The target is a phage tail assembly protein from Gammaproteobacteria, or possibly one domain of it. Its site is a largely nonpolar helical surface bordered by loops.

Target sequence: MNQTDTDTAAAAPQRDPHAFTLEQPINRGDMTISVVKLRKPNVEATRGLQLATLAQMDVDQLTKLLPRISTPALTEHDVAQLDVADLLKAGGIVLGFLFPKAAGDLQSLSA

Starting minibinder, 91 residues: SQKEKIVSAAEFFIEIILESDDVELTIAFDNGVRALSQFIKSKEEQKELFREIKELLDEYEEDEEESLSDSARKMLAAIKKMLDKMEKELN

Predicted structure:
């Protein structure tokens, strides 16, 4: 029996805002990567990166970051082979993690 | 085409900008669009890229006239101004 078909509108496959479909799938022998999910980076994932430069959509910084936070895990070579449109999508997700939504005075004070 | 792929990715990014309501993302967006436009070989197609993104922003403003915050309106206006500047630089 379906438990909550009418619960959240469009709860289905659009549910993962931190995933994007590659313009060109990546082939890994007998598997193909078509969808990549990014997680919010922790301090360890940003090690050795220039965060101010990353915040400006720097390609080199993104190429170093994405392998650390992607699922399936991408290599730097994989990232270097992405369509540039895919890099723009990935950059948007990453920067959305770095610049979270402001919501009132308490969050403004903590910034 | 590469232009169409970039326009689609820009729409994806704009939705993130509107959800975050943070002006820093508009700066990153403008930087990204400028950098990626270099992968479009024709200057005419580059101009079309900037115009198509502007049209997306105009549609958001028209469709969301009552629900857009003042901050969101300023962000969209700032992006449109930069896109106009990028287009003029190609002339």
């Amino acid at each position: 029996m379906n438990q909550t078909d009418t619960d959240t509108a469009a709860a289905a496959p659009q549910r993962d805002p931190h995933a994007f479909t590659l313009e060109q799938p990546i082939n890994r022998g007998d598997m193909t990567i078509s969808v990549v999910k990014l997680r919010k980076p922790n301090v360890e994932a940003t090690r050795g990166l220039q965060l101010a430069t990353l915040a400006q959509m720097d390609v080199d910084q993104l190429t170093k970051l994405l392998p650390r936070i992607s699922t399936p895990a991408l290599t730097e070579h994989d990232v270097a082979q992405l369509d540039v449109a895919d890099l723009l999508k990935a950059g948007g997700i990453v920067l959305g993690f770095l610049f979270p939504k402001a919501a009132g005075d308490l969050q403004s004070l903590s910034a | 085409s590469q232009k169409e792929k970039i326009v689609s990715a820009a729409e994806f990014f704009i939705e993130i900008i509107l959800e975050s309501d943070d002006v820093e993302l508009t700066i990153a967006f403008d930087n990204g669009v400028r950098a990626l436009s270099q992968f479009i070989k024709s200057k005419e197609e580059q101009k079309e890229l900037f115009r198509e993104i502007k049209e997306l922003l105009d549609e958001y403003e028209e469709d969301e006239e009552e629900s857009l915050s003042d901050s969101a309106r300023k962000m969209l206006a700032a992006i449109k101004k930069m896109l106009d500047k990028m287009e003029k630089e190609l002339n």

Binder helix 1 lies along target V84 to I93, while helix 2 reaches target Q56, V84, L88, L95 and F99. All structures and binding effects here are computed, not measured. Each variant is built on the current lead, initially the starting design.

## Variant 1: D63->E

Should the binder carry D63->E, its predicted affinity falls sharply. Neither acid at this helix 3 position makes a lasting target contact, and binder Q2 gains packing on target V84. The contacts do not explain the loss.

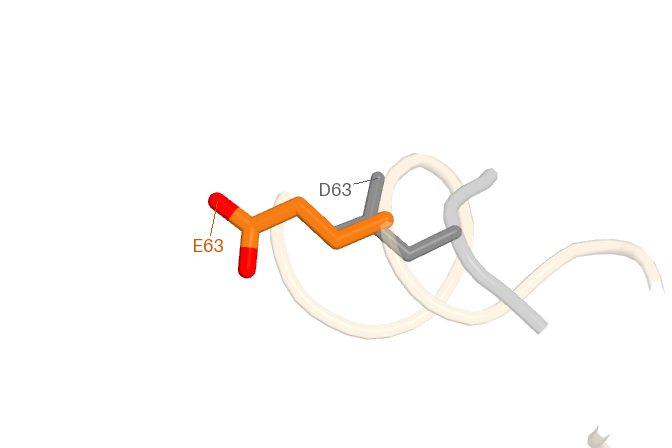
D63->E, with the old side chain gray and the new one orange; target residues, blue in other close-ups, are too distant to appear. Here and below, any dashes link polar atoms that lie close in one sampled model; a bond that most other predictions lack is treated as absent in the text.

## Variant 2: F39->P

Should F39->P be adopted, the target is predicted to be held far more weakly. Binder F39 rests against target V84, and the variant cannot be placed reliably. Proline probably distorts helix 2 as well as removing the aromatic ring.

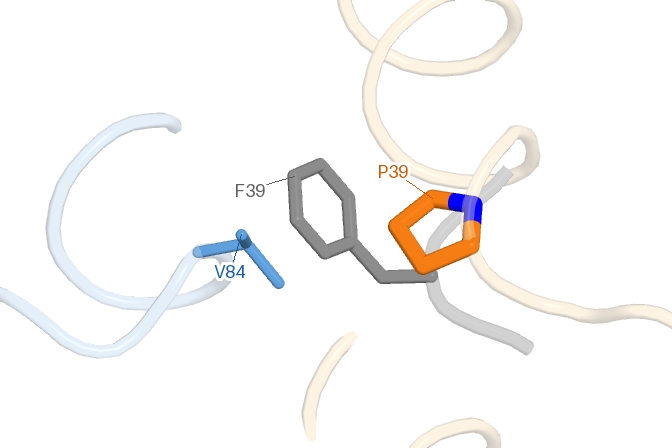
F39->P beside target V84.

## Variant 3: A9->V/F12->M/L25->Y

A9->V/F12->M/L25->Y is expected to weaken binding greatly. In the current lead, A9 meets target A85, L88 and K89, F12 meets target K89 and I93, and L25 meets target L95 and F99. No dependable complex emerges. Added bulk at 9 or 25 may crowd the interface, but the changes cannot be separated.

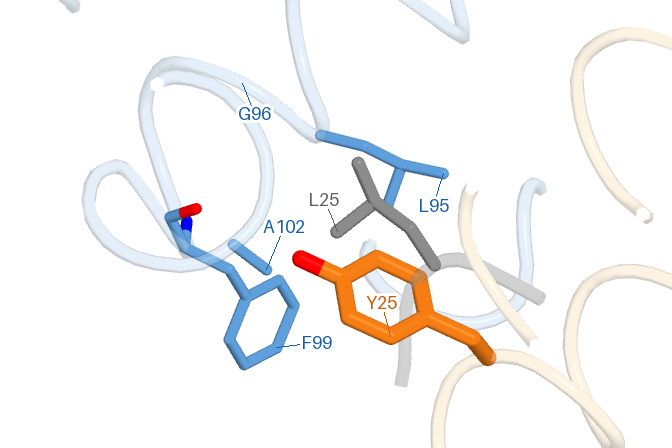
L25->Y with target L95, G96, F99 and A102.

## Variant 4: F39->N

Following F39->N, predicted binding is worse than the current lead's. Asparagine still touches target V84, but binder Q2 loses its hydrogen bond to target D83. A small polar amide probably covers valine less well than a ring does.

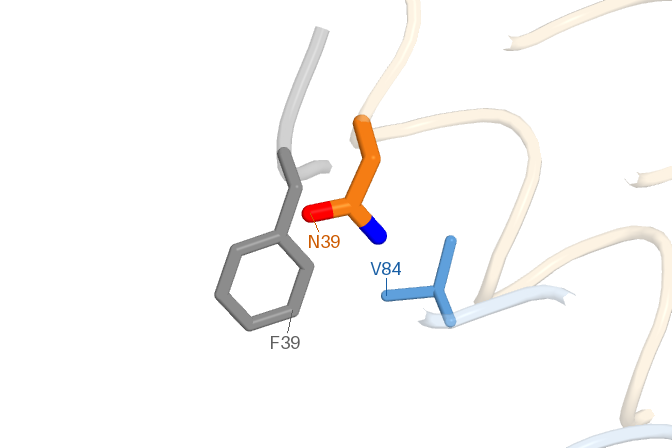
F39->N beside target V84.

## Variant 5: A9->L/F13->L/I16->F

Should the binder carry A9->L/F13->L/I16->F, its computed affinity drops steeply. Along helix 1 from A9, F13 covers target M57, L88 and G92, and I16 covers target G92 and I93. The variant's placement is uncertain. All three replacements are hydrophobic, suggesting that this face also needs the proper shape.

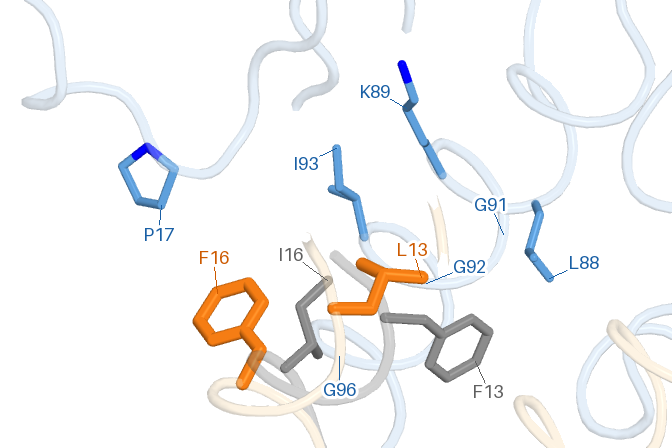
F13->L/I16->F laid onto the current lead's pose, near target L88, G92 and I93.

## Variant 6: F13->M/D22->E/E24->I

Should F13->M/D22->E/E24->I be adopted, the modelled hold on the target is much weaker. The changes remove the central F13 ring and alter two binder acids that lie against target F99. No reliable binding arrangement remains to show which loss matters most.

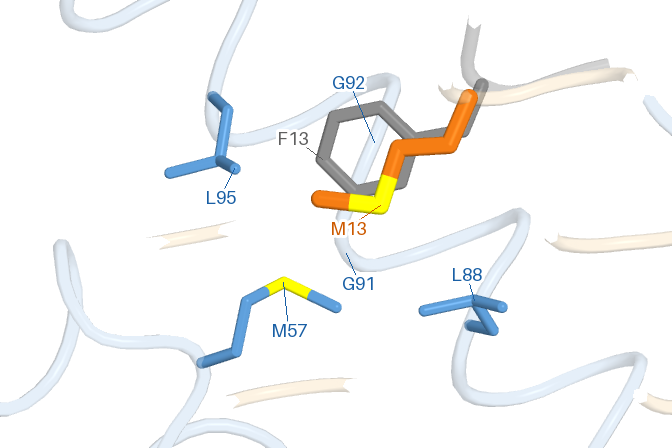
F13->M with target M57, L88, G91, G92 and L95.

## Variant 7: A9->L

A9->L is expected to weaken binding severely. Alanine's methyl group nestles among target A85, L88 and K89, and leucine alone is enough to leave the docking unresolved. The larger side chain probably pushes the helices apart.

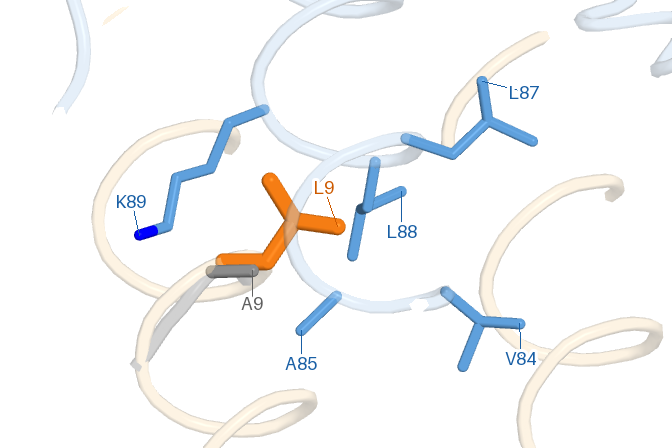
A9->L laid onto the current lead's pose, near target A85, L88 and K89.

## Variant 8: S20->K

Following S20->K, the target is predicted to be bound better than by the current lead. At the end of helix 1, serine only grazes the target loop from F99 to A102. Lysine lies against target G96, where its longer chain may cover surface that glycine leaves open. This variant becomes the current lead.

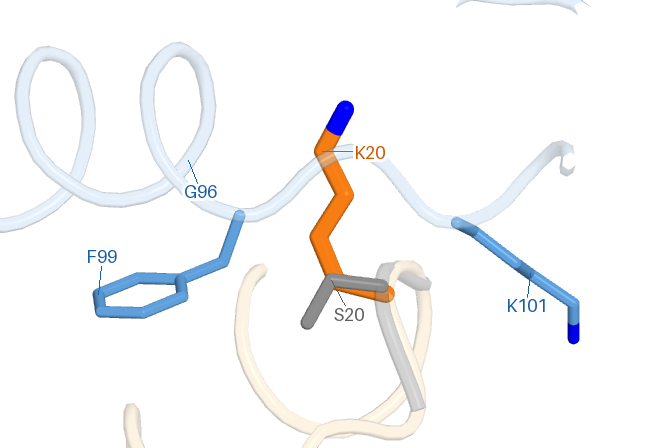
S20->K with target G96, F99 and K101.

## Variant 9: A35->L

Should the binder carry A35->L, its predicted affinity falls. This helix 2 alanine has no persistent target contact, and leucine merely brushes target M57 and V59. The extra bulk may disturb the fit while adding little packing.

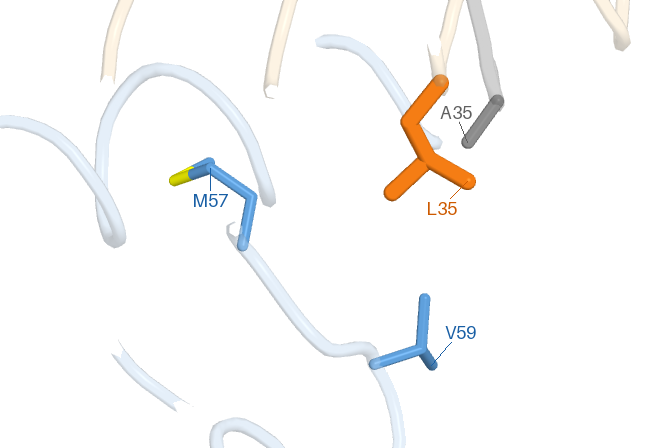
A35->L with target M57 and V59.

## Variant 10: A10->F

Should A10->F be adopted, the target is expected to be held far more weakly. Binder A10 lightly touches target L88, and with phenylalanine the complex becomes uncertain. Helix 1 likely has no room for a ring here.

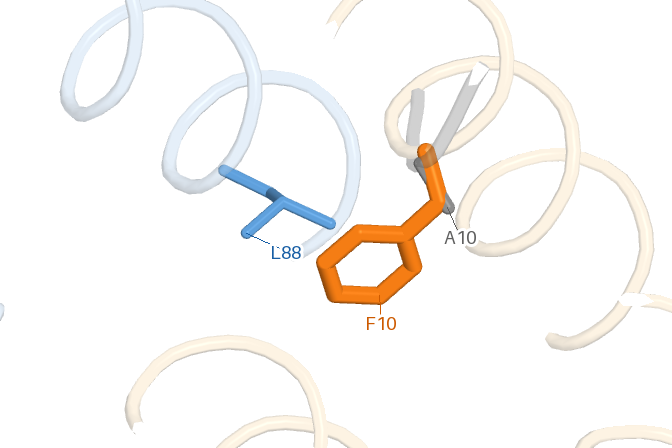
A10->F laid onto the current lead's pose, beside target L88.

## Variant 11: E15->S/K20->E/L36->M

E15->S/K20->E/L36->M is expected to leave binding about as is. Position 15 loses a salt bridge to target R15. Position 20 trades packing on target G96 for a hydrogen bond to the target K101 backbone. Position 36 keeps target V84 but exchanges target L88 for L87. Gains and losses may cancel, and the changes are not kept.

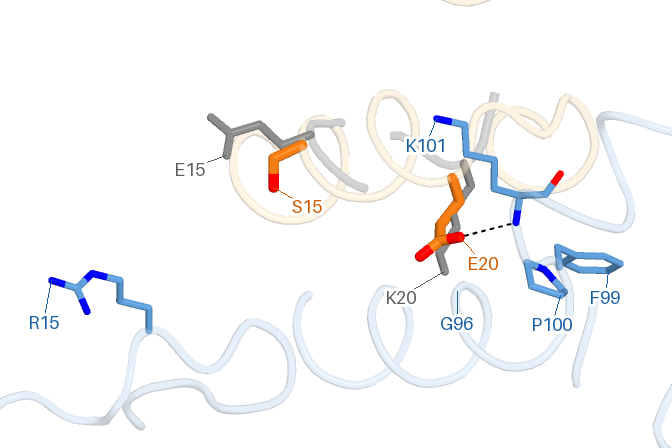
E15->S/K20->E with target R15, G96 and F99 to K101.

## Variant 12: A28->G

Following A28->G, predicted binding is better than the current lead's. Alanine skims target A55, M57 and L95, and glycine adds a light touch on target Q56. Glycine usually costs helix stability, but losing the methyl may let helix 2 settle closer. The change is carried forward.

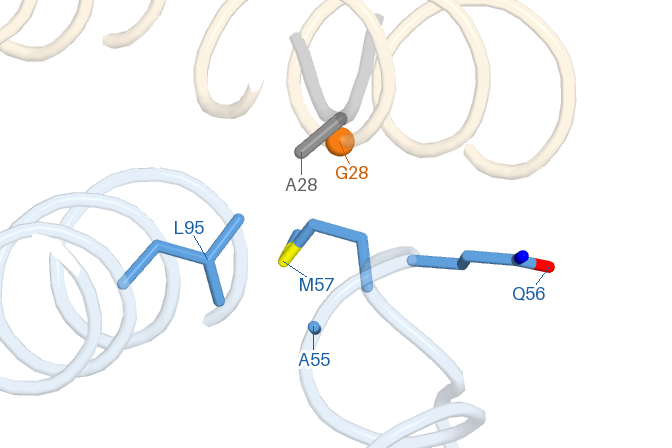
A28->G with target A55, Q56, M57 and L95.

## Variant 13: A9->G

Should the binder carry A9->G, its computed affinity falls sharply. Close packing against target A85, L88 and K89 fades to marginal contact. Binder Q2 loses its hydrogen bond to target D83, although binder F12 gains target F20. Together with A9->L, this suggests a pocket sized for one methyl group.

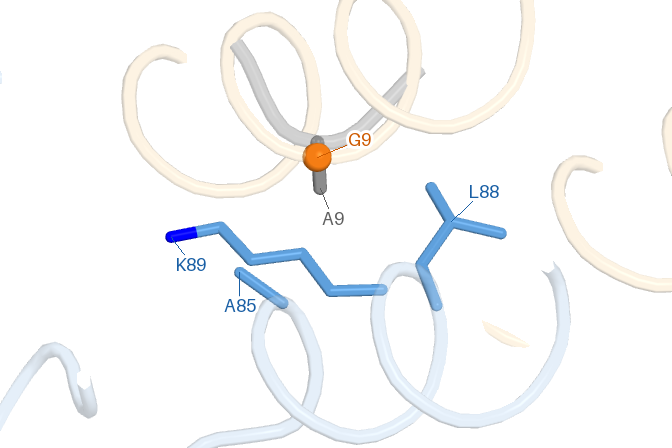
A9->G with target A85, L88 and K89.

## Variant 14: E24->I

Should E24->I be adopted, the predicted hold on the target is much weaker. Both side chains contact target F99, but binder D22 now loses its own contact there. Branched isoleucine may unsettle the start of helix 2 and the preceding loop.

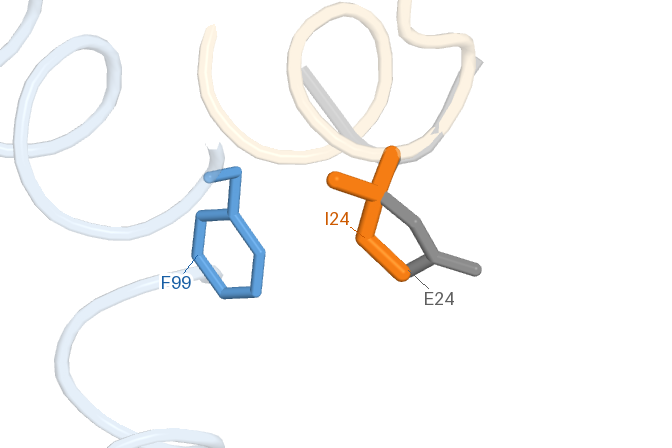
E24->I beside target F99.

## Variant 15: L56->V

L56->V is expected to leave binding essentially unchanged. Neither side chain at this helix 3 position steadily engages the target, which may explain the tolerance. The current lead keeps leucine.

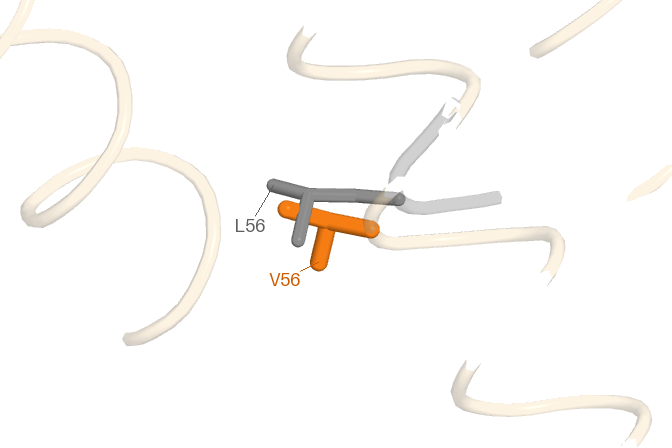
L56->V, with no target residue near enough to draw.

## Variant 16: K5->R

Following K5->R, the target is predicted to be bound about as well as by the current lead. Arginine preserves the contact with target E23 and the salt bridge to target D83, and adds packing on the latter. Binder Q2 swaps its hydrogen bond to target D83 for contact with target V84. Either positive side chain seems to serve, and lysine stays.

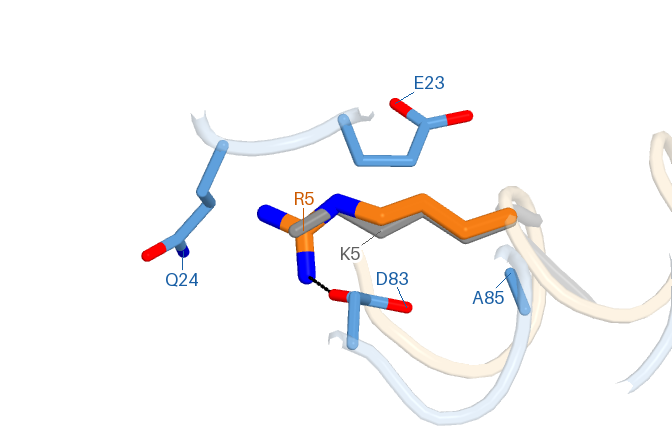
K5->R with target E23, Q24, D83 and A85.

## Variant 17: D22->N/F39->H/D58->E

Should the binder carry D22->N/F39->H/D58->E, its predicted affinity rises. In the binder loop, N22 retains target F99 and adds a hydrogen bond to the target P100 backbone, which an amide can donate and a carboxylate cannot. H39 keeps a ring against target V84, and position 58 remains without steady contact. The new bond is a plausible cause, though no change is tested alone. All three are carried forward.

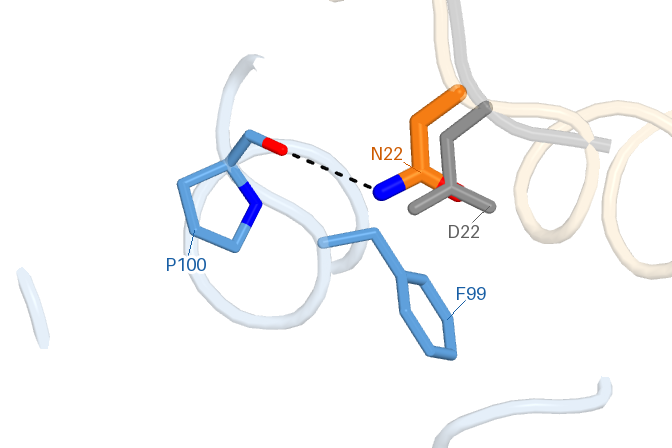
D22->N with target F99 and P100.

## Variant 18: N22->A/G28->S/L36->Y

Should N22->A/G28->S/L36->Y be adopted, the target is expected to be held far more weakly. Alanine removes the amide that bonds to target P100, serine adds bulk near target A55 and M57, and tyrosine replaces a leucine fitted against target V84 and L88. Any of these could contribute, and the variant has no trustworthy placement.

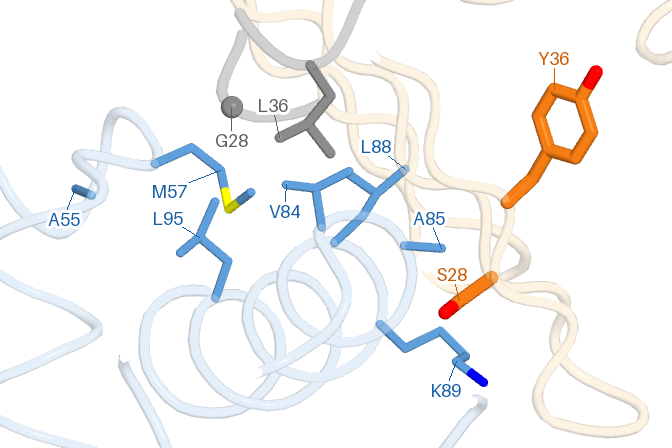
G28->S/L36->Y laid onto the current lead's pose, near target A55, M57, V84, L88 and L95.

## The resulting design

The best design overall is variant 17, carrying S20->K/D22->N/A28->G/F39->H/D58->E. It is predicted to bind far better than the start, with a confidently modelled interface.

Final sequence: SQKEKIVSAAEFFIEIILEKDNVELTIGFDNGVRALSQHIKSKEEQKELFREIKELLEEYEEDEEESLSDSARKMLAAIKKMLDKMEKELN

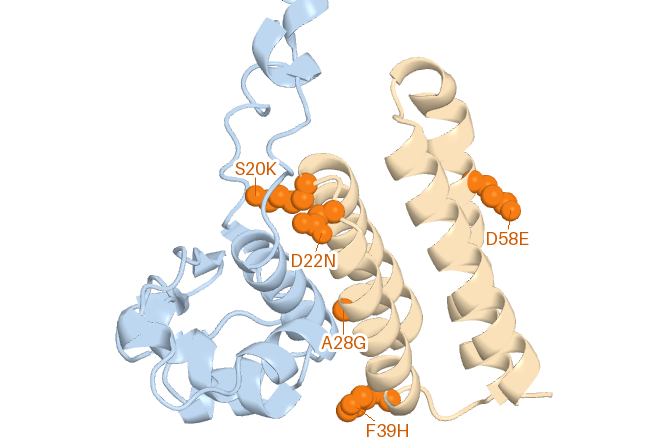
The final complex, with the target pale blue, the binder pale orange and side chains that differ from the start as orange spheres.

## What this target wants

The predictions favor a closely fitted hydrophobic face. Binder I6, A9, F12, F13 and I16 cover the target helix from V84 to I93, supported by binder L25 and L36. Position 9 favors alanine over both glycine and leucine, and position 28 favors glycine over alanine.

Around that face, they favor a positive side chain at binder position 5 for target D83, and lysine over serine at 20 for target G96. The best design also has a hydrogen bond donor at 22 for target P100 and a ring at 39 for target V84, though the individual benefits of N22 and H39 in the binder are unresolved.

The changes to avoid in the binder are added bulk at 9, 10 or 35, isoleucine at 24, and proline or asparagine at 39. Positions outside the interface are not automatically safe, as the predicted cost of D63->E shows.